Q: Which surface of the target, a septum formation-related domain-containing protein from Micrococcaceae, does this minibinder cover?

The target: MEAKNYQLGDCFADFDSNAIKSKVVDCTTDHSAQLGAIFRYKADDTFPGATALRDKGREICRDLVLNEASTKYALLQQNVYPSATSWDNGDRRVDCFIVVNSGNTLKESVLQK

The starting binder: QPNALIDEEDYEIFAGWSYEDFLRALREPRGNPELERALRRIARVLKPLGGDEEAYRRFREQVAEALRRRGLSVER

A: It covers the target's strand from Leu75 to Tyr81, a helix bearing Arg54, Arg58 and Arg62, and nearby loops. All structures and effects on binding here come from prediction, not laboratory measurement.

Q: Round 1 mutates the binder with L49V, Q62E, R70I and E75V. What happens?

A: Leu49 rests on target Ala74, Gln62 hydrogen-bonds to target Asn101, Arg70 grazes the surface, and Glu75 lies against target Tyr81 and Ser83. The variant is a much poorer predicted binder. It has no reliable pose, and blame cannot be divided.

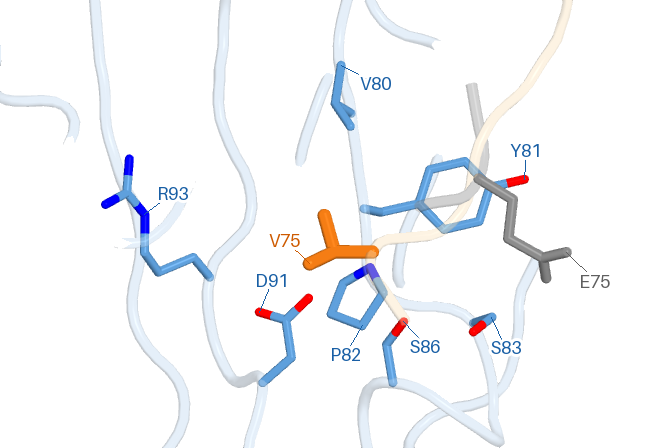
E75V laid onto the earlier pose near target Tyr81 and Ser83, with the old side chain gray, the new orange and target residues blue. In every panel, a dashed line is a polar contact in that particular model; the text counts only contacts that most of the models share.

Q: What about D7S, V45A, Q62E and S73D in round 2?

A: On the target, Asp7 pairs with Arg62, Val45 touches Ala74, Gln62 bonds to Asn101, and Ser73 meets Arg54 and Asn79. The set is computed to be strongly favorable, and all four carry forward as the running best. Asp73 adds a salt bridge to target Arg58, plausibly helping on this positive patch. Ser7 gives up its predecessor's bridge, Glu62 keeps its bond, and binder Phe59 reaches target Ala74.

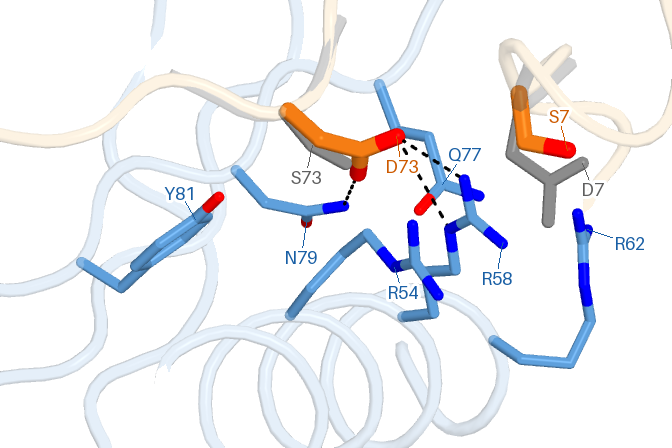
S73D and D7S near target Arg54, Arg58 and Arg62.

Q: Round 3 brings G71L and E75W.

A: Gly71's backbone bonds to target Gln78, and Glu75 lies on target Tyr81 and Ser83. The pair is inferior by the score. Leu71 bonds to target Ser17 instead, while Trp75 spreads over target Ala50, Leu53, Arg54 and Tyr81. Binder Asp73 stops packing on that arginine, so the large ring may crowd it.

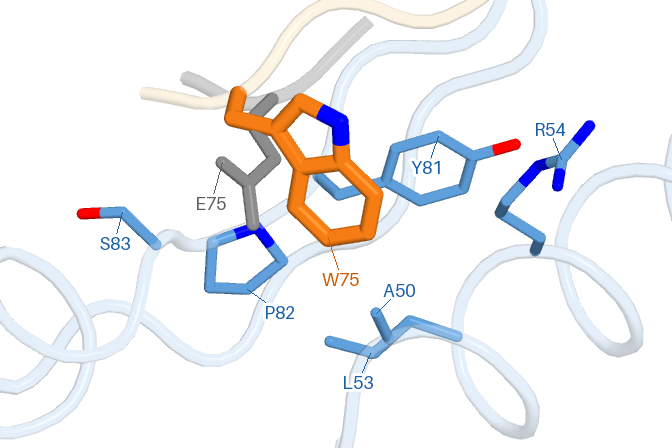
E75W among target Ala50, Leu53, Arg54 and Tyr81.

Q: And F59Y with E75D in round 4?

A: Phe59 sits on target Ala74 and Leu76, and Glu75 on target Tyr81 and Ser83. These mutations are predicted to be very harmful. Both retain their contacts, and Tyr59 adds a bond to target Leu75's backbone. However, binder Asn3, Leu5 and Asp10 lose polar links to target Arg62, suggesting a shifted fit.

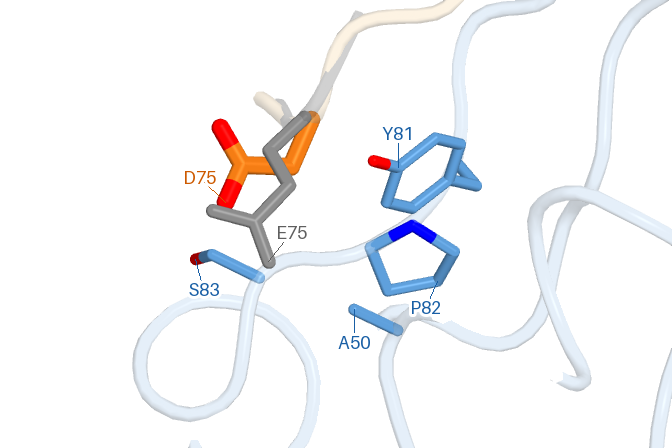
E75D beside target Tyr81 and Ser83.

Q: Round 5 combines E9A, N32D, R70E and L72F.

A: Glu9 bridges to target Arg58, Asn32 has no lasting contact, Arg70 brushes target Gln78, and Leu72 pairs its backbone with target Asn79. This is a poorer predicted binder. The bridge and the backbone pairing both disappear, and either loss could matter.

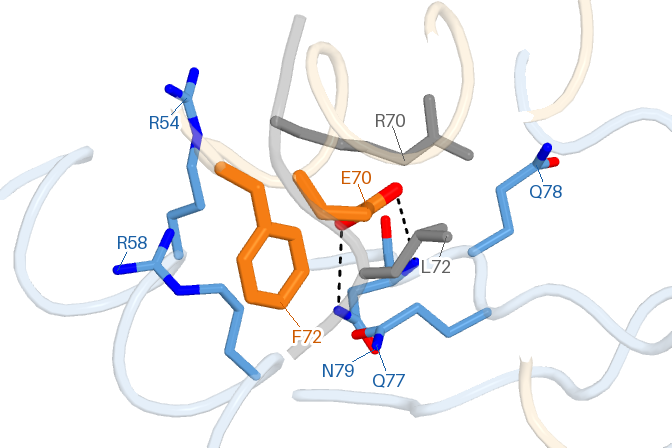
R70E and L72F near target Gln78 and Asn79, with the old binder laid onto the new pose.

Q: How do N3H, E9Q, F59E and E62S fare in round 6?

A: Asn3 bonds to the backbone of target Cys61, Arg62 and Leu64. Glu9 pairs with target Arg58, Phe59 covers target Ala74 and Leu76, and Glu62 bonds to target Asn101. The result is far inferior by the score, with no dependable pose. Histidine may not reproduce asparagine's bonds, and Glu59 would bring charge to a nonpolar patch.

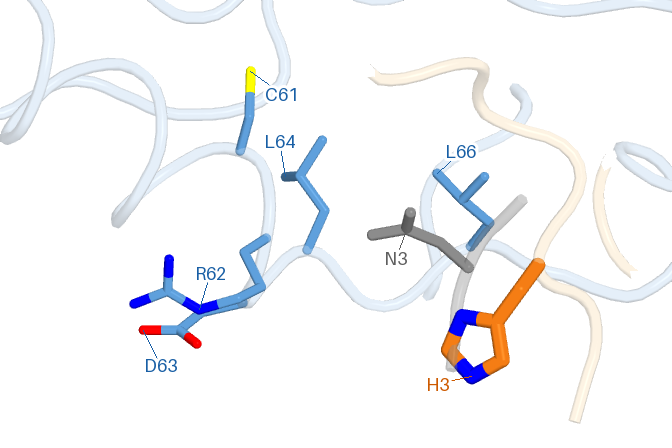
N3H beside target Cys61, Arg62 and Leu64.

Q: Round 7 has E8H and V74L.

A: Glu8 skims target Arg58, while Val74 pairs its backbone with target Asn79 and Tyr81. The change is computed to be very unfavorable. Leu74 keeps the pairing and adds contact with target Val80, yet several bonds to target Arg62 vanish. Valine's preference for strands may matter, but the contacts leave the cause unclear.

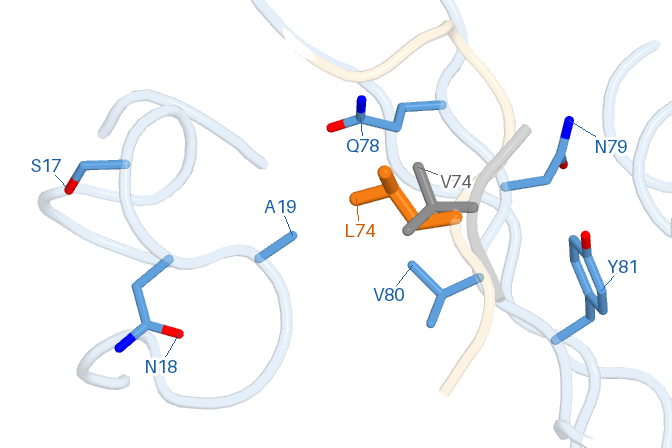
V74L beside target Asn79, Val80 and Tyr81.

Q: What follows from R41L and E75Y in round 8?

A: Arg41 presses against target Arg62 despite their like charges, and Glu75 touches target Tyr81 and Ser83. A much poorer predicted binder results. Leu41 leaves the interface, Tyr75 touches only the tyrosine, and binder Asn3 and Leu5 lose bonds to target Arg62. Any relief from repulsion is apparently outweighed.

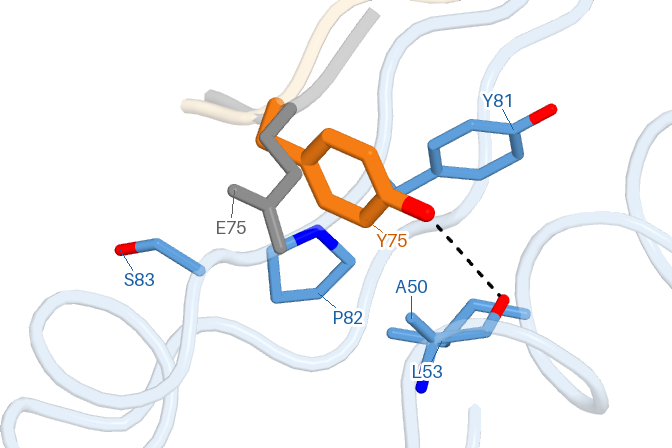
E75Y near target Tyr81 and Ser83.

Q: Round 9 makes E8Q, D10S, E75S and R76E.

A: Glu8 grazes target Arg58, Asp10 pairs with target Arg62, Glu75 lies on target Tyr81, and Arg76 bridges to target Asp91 and Asp95. The set is predicted to be severely harmful, and no trustworthy pose remains. Glu76 would face two acids, making repulsion a likely contributor.

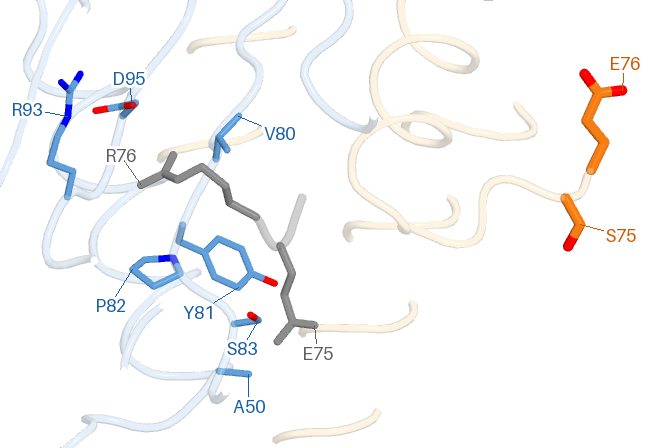
R76E and E75S laid onto the earlier pose near target Tyr81, Arg93 and Asp95.

Q: What do V63L and E75P do in round 10?

A: Val63 contacts target Leu76, and Glu75 target Tyr81 and Ser83. The variant is a better predicted binder and becomes the running best, with both mutations kept. Pro75 holds the same contacts and may stiffen the binder's tail, while Leu63 hardly touches the target. Binder Glu8 gains a bridge to target Arg58, though binder Asp10 loses its bridge to target Arg62.

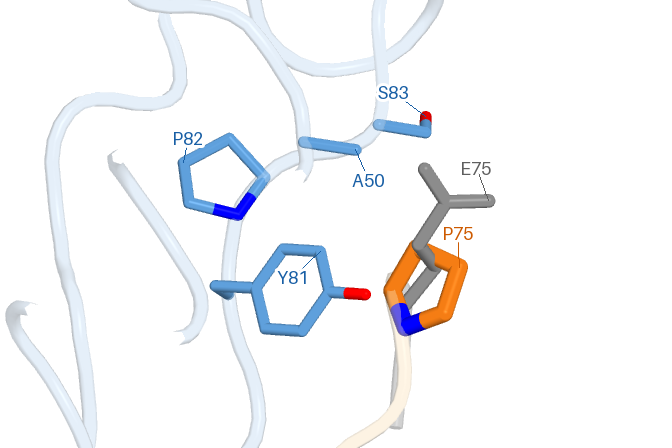
E75P against target Tyr81 and Ser83.

Q: Round 11 tries E9Y and F59I.

A: Glu9 bridges to target Arg58, and Phe59 lies on target Ala74 and Leu76. The pair is predicted to be harmless but no improvement, so the running best stands. Tyr9 still packs on the arginine, while Ile59 withdraws from its patch. Binder Asn3 and Leu5 lose bonds to target Arg62 here too, so that loss alone cannot explain the earlier setbacks.

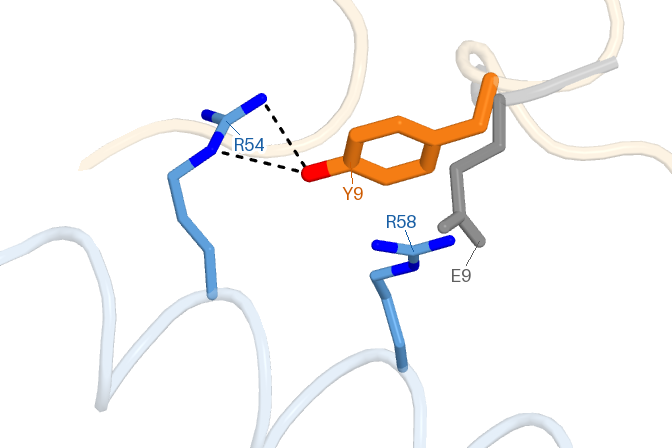
E9Y near target Arg54 and Arg58.

Q: And F14M, Y56F, F59L and L72F in round 12?

A: Phe14 and Tyr56 make no lasting target contact, Phe59 covers target Ala74 and Leu76, and Leu72 rests on target Gln78. Together they are computed to be highly unfavorable. Leu59 loses contact, and Phe72 keeps only its backbone pairing with target Asn79. The two mutations away from the interface might disturb the binder's own packing.

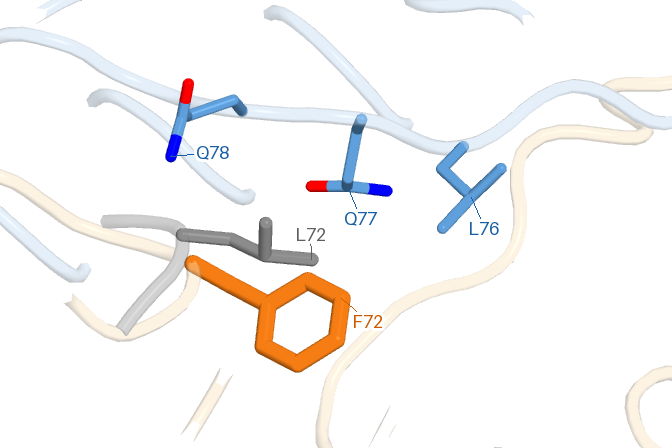
L72F beside target Leu76, Gln77 and Gln78.

Q: Round 13 introduces L5K, F59M, V74L and P75V.

A: Leu5 nestles among target Leu66, Leu75, Leu76, Gln77 and Ile98. Phe59 touches target Ala74 and Leu76, while Val74 and Pro75 run along target Tyr81. By the score, the variant is greatly inferior, and its placement is uncertain. Lysine would put a charge into a largely hydrophobic pocket, which is probably costly.

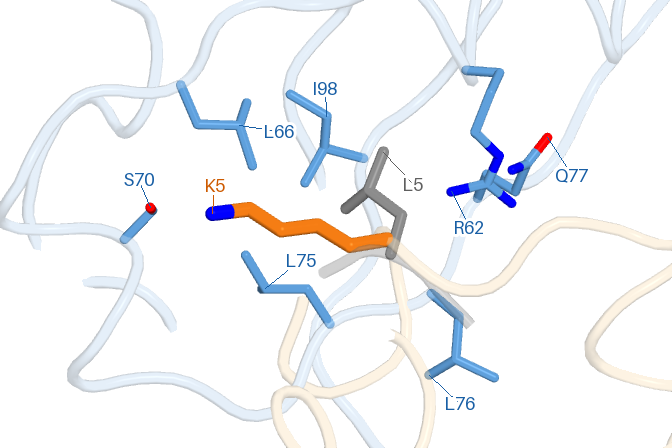
L5K laid onto the earlier pose among target Leu66, Leu75 and Ile98.

Q: How about L5V, E9L, R70K and P75I in round 14?

A: Leu5 fills that pocket, Glu9 pairs with target Arg58, Arg70 now bonds to target Asn18, and Pro75 touches target Tyr81. This is a far poorer predicted binder, lacking a credible pose. Valine may be too short for the pocket, although the other mutations could contribute.

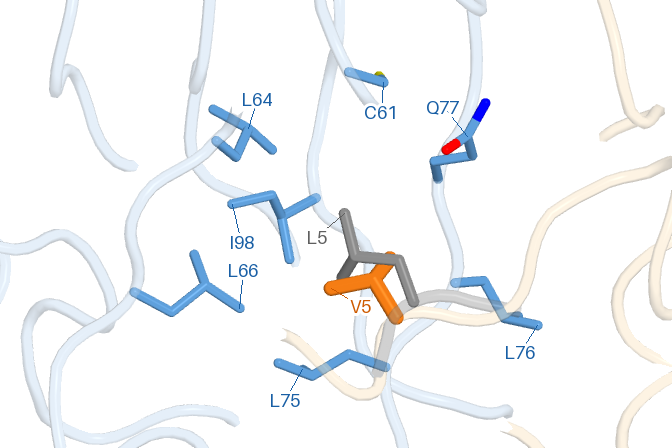
L5V among target Leu66, Leu75 and Ile98.

Q: Round 15 pairs F59R with R70Y.

A: Phe59 lies on target Ala74 and Leu76, and Arg70 bonds to target Asn18. The prediction is that they are very harmful. Tyr70 finds target Gln78, Val99 and Val100, but Arg59 keeps only the alanine, and bonds to target Arg62 drop away. A charge may suit the nonpolar patch poorly.

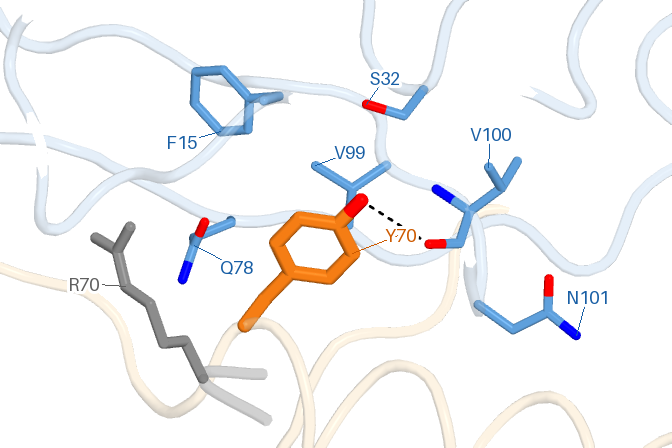
R70Y near target Gln78, Val99 and Val100, with the old binder laid onto the new pose.

Q: What comes of F14M, P29G, K47R and E62Q in round 16?

A: Only Glu62 has steady contacts, with target Leu76, Asn101 and Ser102. The combination is computed to be strongly unfavorable. Gln62 bonds to the latter two, but binder Asn3 loses bonds to target Cys61 and Arg62. The mutations may shift the binder's N-terminus indirectly, though the contacts do not show how.

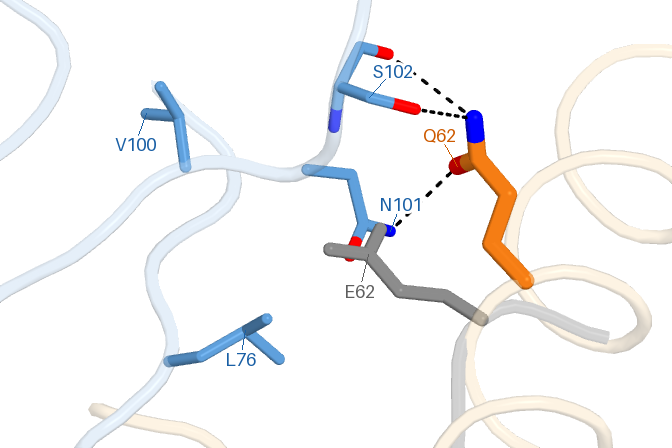
E62Q beside target Leu76, Asn101 and Ser102.

Q: Round 17 makes L5E, L49M, F59I and P75D.

A: Leu5 occupies its pocket, Leu49 and Phe59 share target Ala74, and Pro75 meets target Tyr81 and Ser83. The design is markedly inferior by the score, and no convincing pose emerges. Burying glutamate among the pocket's leucines is a likely penalty.

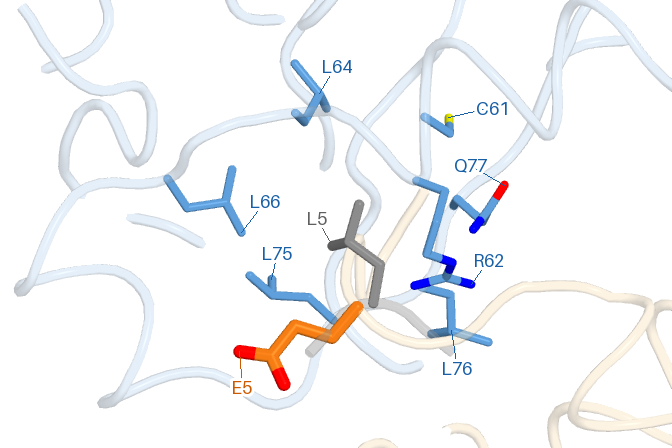
L5E laid onto the earlier pose among target Leu64, Leu66 and Leu75.

Q: And E9D, P48Q, G71L and V74L in round 18?

A: Glu9 bridges to target Arg58, Pro48 lies across target Lys72, Tyr73 and Ala74, Gly71 grazes target Gln78, and Val74 pairs with target Asn79 and Tyr81. They give a much poorer predicted binder. Asp9 keeps the bridge, but Gln48 touches only the lysine, Leu71 makes no lasting contact, and Leu74 loses its backbone pairing, probably loosening the tail.

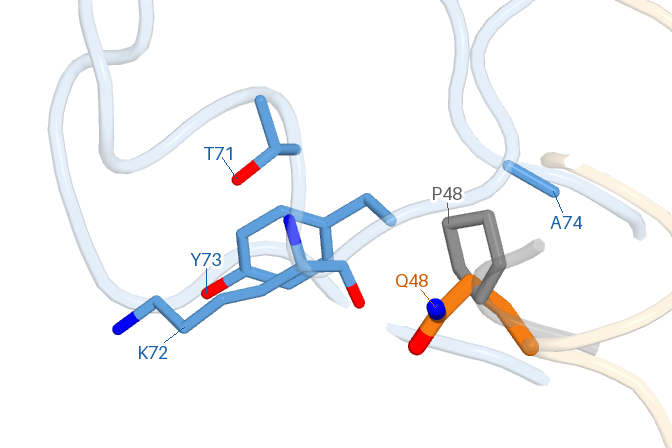
P48Q beside target Lys72, Tyr73 and Ala74.

Q: Round 19 has L5F and E9K.

A: Leu5 sits in its pocket, and Glu9 pairs with target Arg58. The two are predicted to be severely harmful, leaving no reliable pose. Phenylalanine may be too bulky, and lysine would face a like charge.

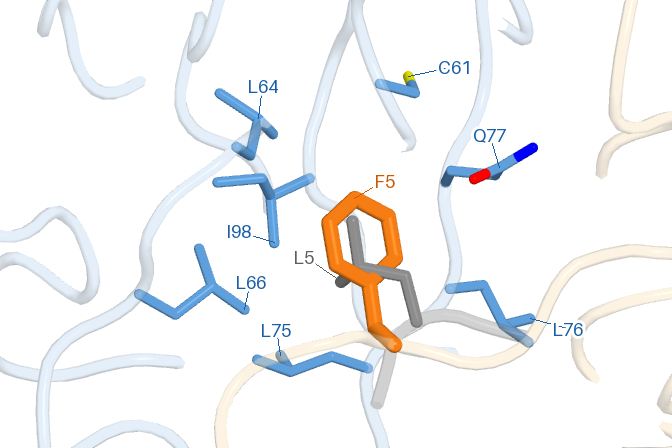
L5F among target Leu66, Leu75 and Ile98.

Q: Which design is best overall?

A: The round 10 design, carrying D7S, V45A, Q62E, V63L, S73D and E75P, is a far better predicted binder than the start, with a confidently modelled interface.

Its sequence: QPNALISEEDYEIFAGWSYEDFLRALREPRGNPELERALRRIARALKPLGGDEEAYRRFREELAEALRRRGLDVPR

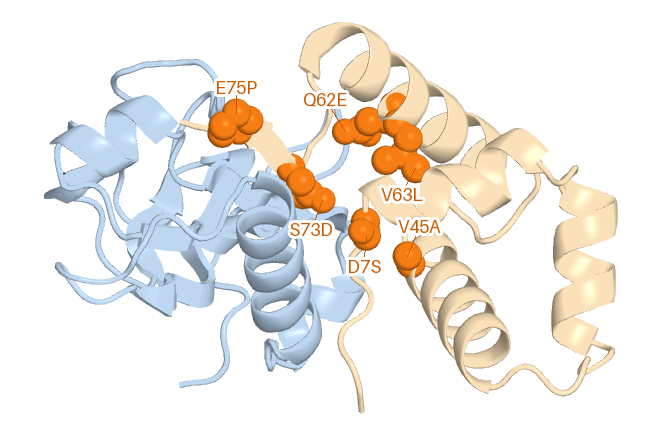
The final complex, target pale blue and binder pale orange, with side chains that differ from the start as orange spheres.

Q: What does this target want from a binder?

A: The predictions favor gripping both ends of its strand through backbone bonds, from binder Ile6 and from Leu72, Val74 and Arg76. At the binder's N-terminus, they favor Asn3 for hydrogen bonding and Leu5 for the hydrophobic pocket. Acids at binder positions 8, 9 and 73 suit target Arg58, though tyrosine is tolerated at 9. Binder Pro75 suits target Tyr81, and binder Arg76 complements target Asp91 and Asp95. Nonpolar binder residues at 48, 49 and 59 cover target Ala74.

The predictions argue against charged, smaller or bulkier replacements for binder Leu5, charge at 59, leucine at 74, large rings at 72 or 75, and reversed charges at 9 or 76. Because the mutations always come in groups, each of these preferences remains an inference.